The target is the POLO box domain of serine/threonine-protein kinase PLK4 from Aedes aegypti.

Target sequence: AMKKCTIAGVGTAVQLSQGVVQVQFLDGATLSLIPIEQGGGVTFSPAVGSPLQHYSTQDNDALLPASLREKIGQMPAILRELNA

Starting minibinder: NNYDFEAIAAGFPGLSKIEDLANFNAGLLIAQAVLEDPEIAKRKVKVALSKLGTDEARELFKAYAVAFVREQENPDEDFIKFVESQ

Predicted structure:
Amino acid sequence: AMKKCTIAGVGTAVQLSQGVVQVQFLDGATLSLIPIEQGGGVTFSPAVGSPLQHYSTQDNDALLPASLREKIGQMPAILRELNA
Amino acid sequence: NNYDFEAIAAGFPGLSKIEDLANFNAGLLIAQAVLEDPEIAKRKVKVALSKLGTDEARELFKAYAVAFVREQENPDEDFIKFVESQ
């Protein structure tokens, strides 16, 4: 991993050398943010043991699970800490 | 460089949550690249624009990239002009 941080109350984030950002949340959810040059979008698992699902930049917000929308809302702060 | 991530994220109308986040992150990565090598950053801008499928997404990406660069301690004005010309 090229960058890593632990965010109190939230989880751990890493940025891999190819630019993918991966977050392991304390509640068991995981999210990967894919760079535009690699197709973009997000992979998300809402809980430990749940399968990863891919969400495109073109997916309708109304179709996103509420848990995913919540985690997306946290991402600017997570990116801030990862890049501090 | 100490960006105000929350203000930048709030400053532009998003298209969708995922597309907005992707463009936000892409703009941040461009601003980081310009600090290392502005010519490489210009090439990355062109690649990113070629992958974005709508004018709205391309304009959002450019807006984020410029916003991050403008918050740098010594903003590269030639790079800003480059992005805005694309």

All structures and binding changes here are computed predictions, not measurements.

The first step changes binder glutamine 32 to asparagine and leucine 52 to isoleucine, giving a predicted binder about equivalent to the start. The shorter amide in helix 2 still hydrogen bonds to target Asn83, and the loop isoleucine still lies against target Ile36. Similar chemistry appears to do similar work, and the starting design stays.

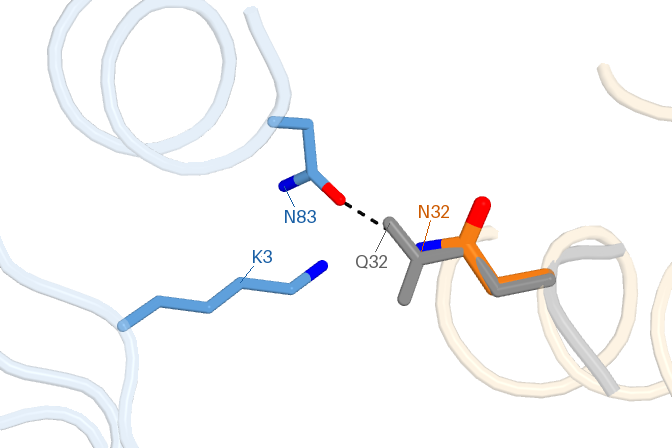
Glutamine 32 to asparagine near target Lys3 and Asn83, with the old side chain gray, the new one orange and target residues blue. Only one of the repeated predictions is pictured each time, with dashes for its possible hydrogen bonds; some don't hold up in repeat predictions, and the text doesn't count them.

There is reason to expect that changing alanine 26 to leucine and leucine 28 to threonine makes binding far weaker. Beforehand, Ala26 rests on target Ile36, while Leu28 grazes target Leu79 and Asn83. Afterward, the binder cannot be placed reliably. Leucine may crowd Ile36, or threonine may unsettle helix 2. Neither substitution is kept.

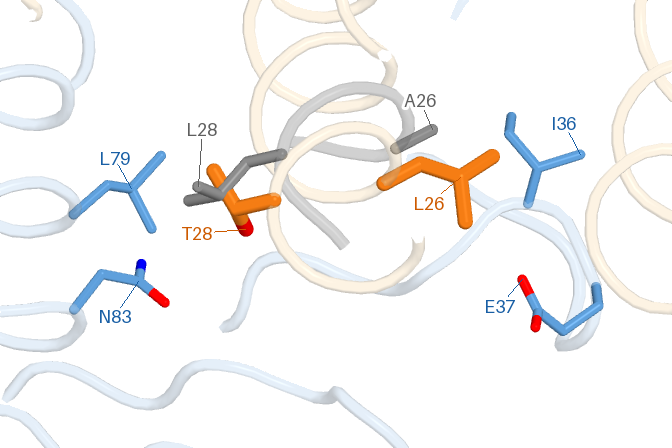
Alanine 26 to leucine and leucine 28 to threonine, with target Ile36, Glu37, Leu79 and Asn83.

Changing phenylalanine 5 to tyrosine and glutamine 32 to tyrosine is likely a setback. In helix 1, Tyr5 retains target Leu79 and Arg80 and adds Pro76. Tyr32 lies against target Asn83, now hydrogen bonding to its backbone. These contacts do not explain the decline, and the pair is dropped.

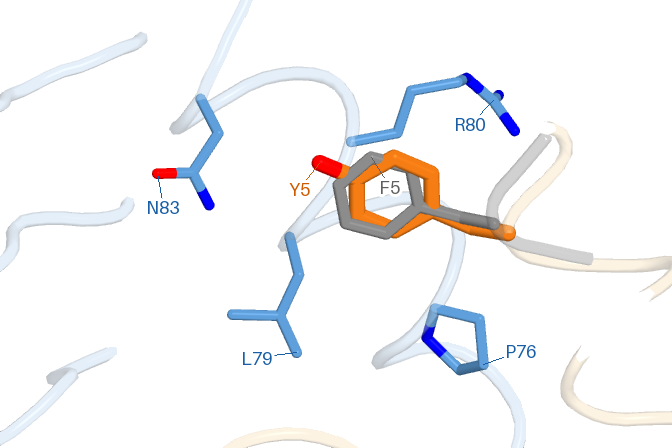
Phenylalanine 5 to tyrosine, with target Pro76, Leu79, Arg80 and Asn83.

Relative to the start, changing glutamate 19 to glutamine and glycine 53 to lysine makes a better predicted binder. Position 19 stays against target Thr57, while Lys53 brushes target Gln58 from a loop where glycine had no lasting contact. Binder Ala22 also gains target Ile36. Both substitutions make the binder's charge more positive, which may suit a target loop carrying Asp59. Both are carried forward.

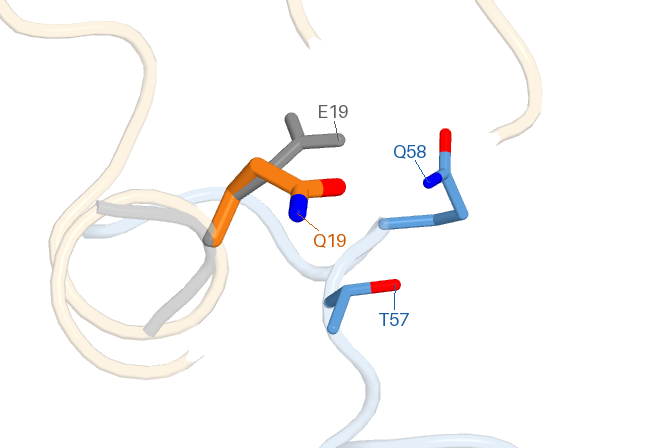
Glutamate 19 to glutamine, with target Thr57 and Gln58.

Changing alanine 22 to tryptophan is expected to weaken binding. Alanine touches target Ile36, whereas tryptophan also reaches Gly40, Gly41, Val42 and Thr57 and hydrogen bonds to the Ile34 backbone. However, binder Lys17 loses target Asp61 and Arg69. The large ring may pry the beginning of helix 2 away, so added local contact need not help overall. Alanine stays.

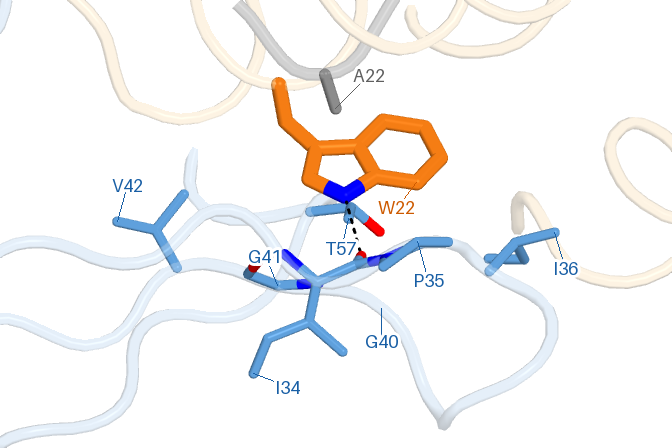
Alanine 22 to tryptophan, with target Ile34, Ile36, Val42 and Thr57.

Changing serine 16 to alanine is likely a large setback. This loop serine lightly touches target Thr57, Asp59 and Asp61, while alanine skims Leu64 and Ile72. Binder Lys17 loses its backbone hydrogen bond to target Asp61 and its contacts with Arg69 and Ile72. The serine hydroxyl may help organize the beginning of helix 2, and it is retained.

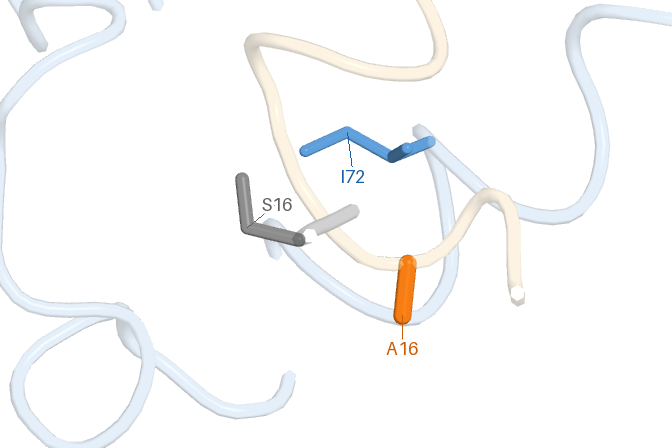
Serine 16 to alanine near target Ile72, with the old binder laid onto the new pose.

Compared with the best design so far, changing alanine 9 to phenylalanine and isoleucine 18 to threonine makes a far poorer predicted binder. Ala9 meets target Pro76, and Ile18 nestles among target Gly41, Val42, Tyr55, Ser56, Thr57, Leu64 and Ile72. The variant has no dependable bound arrangement and is discarded. Smaller, polar threonine probably fits that pocket badly, though bulk at position 9 could also contribute.

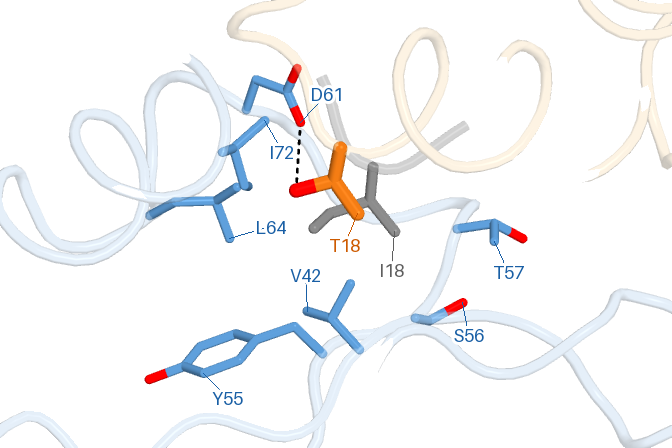
Isoleucine 18 to threonine, with target Val42, Tyr55, Leu64 and Ile72.

There is reason to expect much weaker binding from changing phenylalanine 24 to glycine and glutamine 32 to histidine. Phe24 covers target Pro76 and Leu79, and Gln32 hydrogen bonds to target Asn83. Neither replacement holds a steady contact, the binder shifts, and its Lys17 leaves target Asp61 and Arg69. Trading a hydrophobic ring for flexible glycine within a helix is a plausible cause, although histidine may share the blame. Both are rejected.

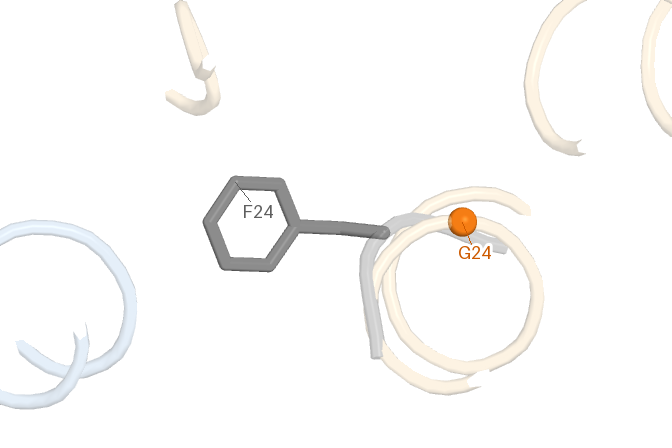
Phenylalanine 24 to glycine, with the old binder laid onto the new pose and no target residue near enough to draw.

Changing asparagine 25 to isoleucine is likely a wash. Either side chain sits against target Leu33 and Leu79. A hydrophobic residue might seem the natural partner for leucines, and the contacts do not show why it brings no advantage. Asparagine remains.

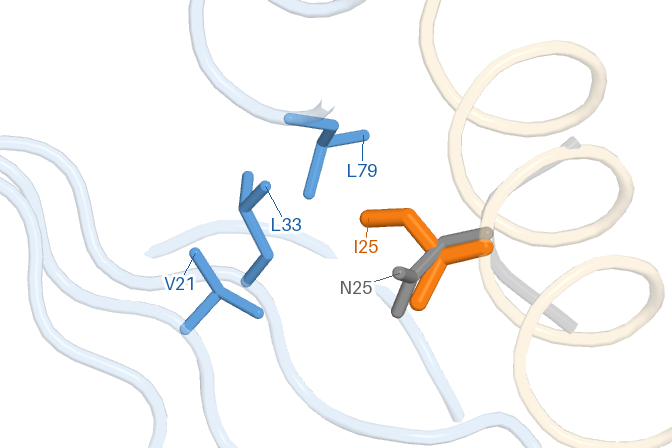
Asparagine 25 to isoleucine, with target Val21, Leu33 and Leu79.

Against the best design so far, changing glutamine 19 to serine and leucine 52 to phenylalanine yields a much poorer modelled binder. The positions keep their respective target partners, Thr57 and Ile36. Yet binder Lys17 loses its backbone hydrogen bond to target Asp61, along with contacts to Arg69 and Ile72. Either size change might reseat helix 2, and neither is kept.

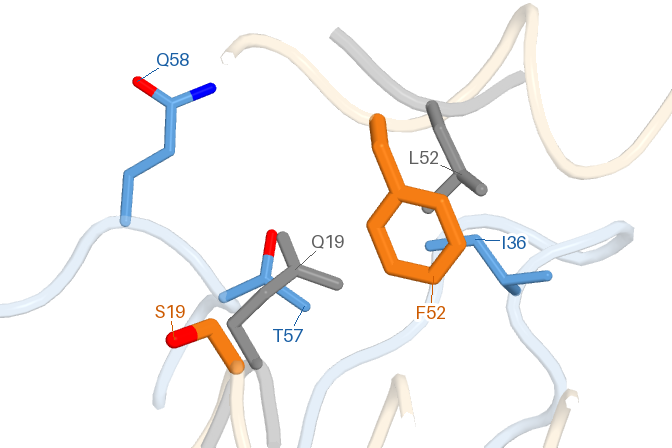
Glutamine 19 to serine and leucine 52 to phenylalanine, with target Ile36, Thr57 and Gln58.

Changing leucine 29 to glutamine and alanine 48 to isoleucine is expected to strengthen binding. Leu29 only grazes target Gln15, whereas the glutamine amide hydrogen bonds to Gln15 and Asn83. In helix 3, Ala48 scarcely reaches target Ile36, while isoleucine rests on Ile36 and Glu37. Binder Glu71 gains a salt bridge to target Arg80, as helix 1 loses contacts with Pro76, Leu79 and Arg80. Better polar matching, better filling or both may be responsible, and the pair is carried forward.

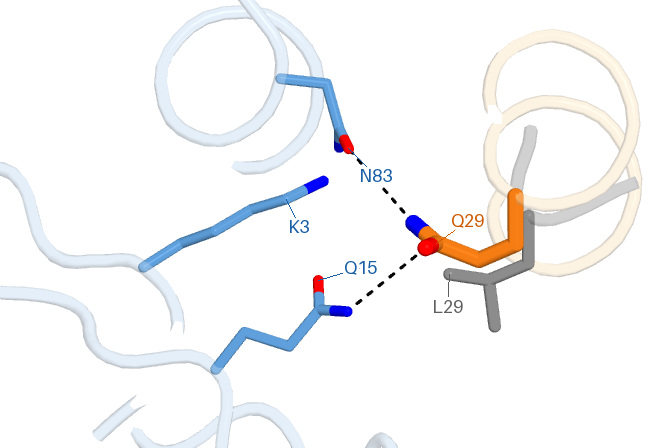
Leucine 29 to glutamine, with target Lys3, Gln15 and Asn83.

The next step, glutamine 29 to methionine with glutamate 73 to lysine, likely makes little difference. Methionine leans on target Gln15 but gives up the hydrogen bonds to Gln15 and Asn83. Binder loop position 73 has no lasting target contact in either form. This suggests that those hydrogen bonds are replaceable. The design stays unchanged.

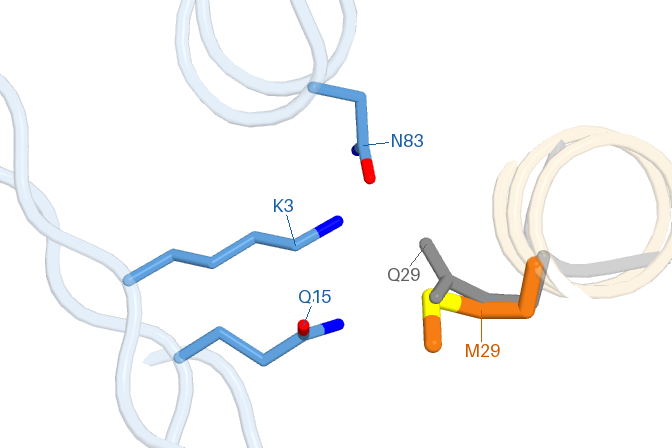
Glutamine 29 to methionine, with target Lys3, Gln15 and Asn83.

Relative to the best design so far, changing isoleucine 18 to asparagine and glutamine 29 to serine makes a far poorer predicted binder. Ile18 fills the target pocket around Val42, Tyr55 and Leu64, and Gln29 bridges target Gln15 and Asn83. With both replaced, no convincing complex emerges. Since position 29 accepts leucine and methionine, a polar residue in the pocket is the likelier cause, though it is not tested alone. Both substitutions are dropped.

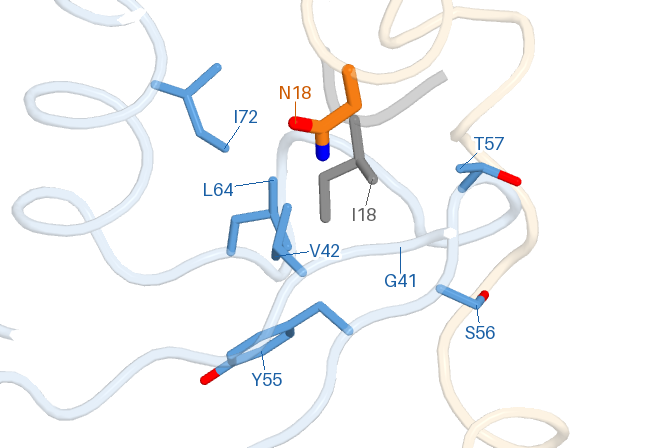
Isoleucine 18 to asparagine, with target Val42, Tyr55, Thr57 and Leu64.

There is reason to expect that changing leucine 21 to valine and leucine 28 to isoleucine makes binding neither stronger nor weaker. Position 21 keeps target Leu33 and Met75 and trades Ile72 for Pro76. Position 28 keeps target Leu79 and trades Arg80 for Asn83. This surface seems to tolerate modest changes in hydrophobic shape, and the leucines stay.

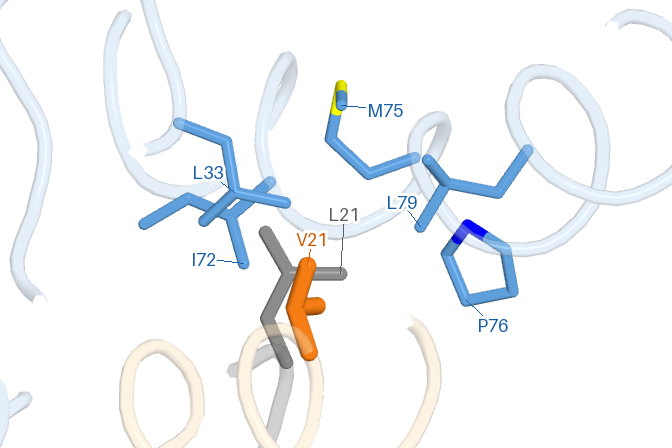
Leucine 21 to valine, with target Leu33, Ile72, Met75 and Pro76.

Changing lysine 17 to leucine is likely a slight improvement. Leucine preserves the backbone hydrogen bond to target Asp61 and the contacts with Asp61 and Arg69, and it adds Leu64. That hydrophobic contact may account for the gain, as may removing a positive charge near Arg69. The substitution is kept.

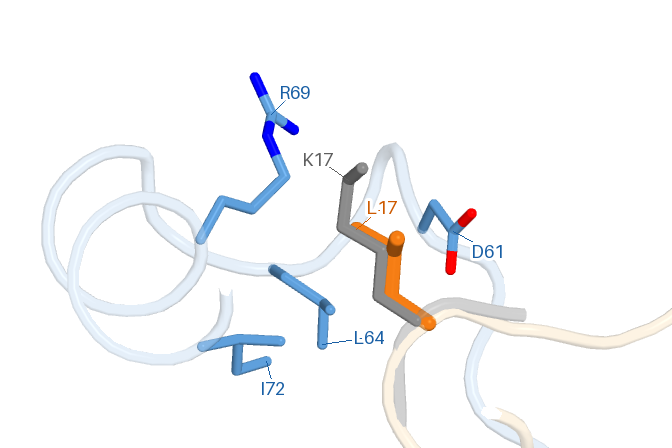
Lysine 17 to leucine, with target Asp61, Leu64, Arg69 and Ile72.

The best design overall combines lysine 17 to leucine, glutamate 19 to glutamine, leucine 29 to glutamine, alanine 48 to isoleucine and glycine 53 to lysine. It is predicted to bind far better than the start, through a confidently modelled interface.

Final design: NNYDFEAIAAGFPGLSLIQDLANFNAGLQIAQAVLEDPEIAKRKVKVILSKLKTDEARELFKAYAVAFVREQENPDEDFIKFVESQ

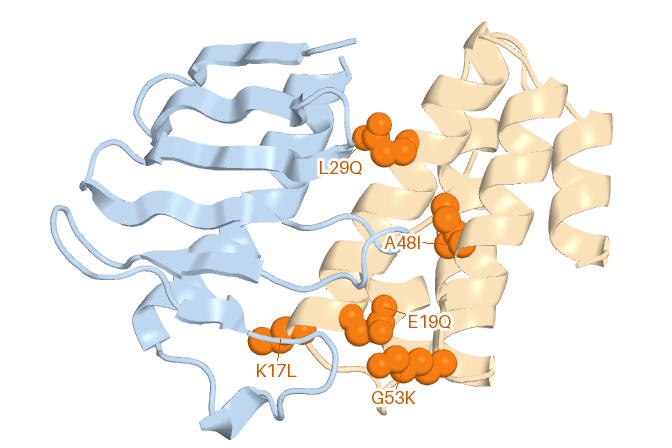
The final complex, with the target pale blue, the binder pale orange and side chains that differ from the start as orange spheres.

For this target, the predictions favor an interface carried by hydrophobic residues along binder helix 2. Ile18 fills the pocket at target Val42, Tyr55 and Leu64, and Phe24 covers target Pro76 and Leu79. Aliphatic side chains suit binder positions 17, 21 and 28, while position 25 accepts asparagine or isoleucine. Just before the helix, serine is strongly favored over alanine at 16.

Around this core, the predictions favor Gln19 together with Lys53 near target Thr57 and Gln58. They also favor Gln29 together with Ile48, the first facing target Gln15 and Asn83 and the second target Ile36 and Glu37.

They disfavor tryptophan at binder position 22, and every variant that loses the backbone hydrogen bond from position 17 to target Asp61 fares worse. On the less certain evidence of paired substitutions, they also argue against polar residues at 18, glycine at 24, added bulk at 26 or 52 beside target Ile36, and tyrosines at 5 and 32 together.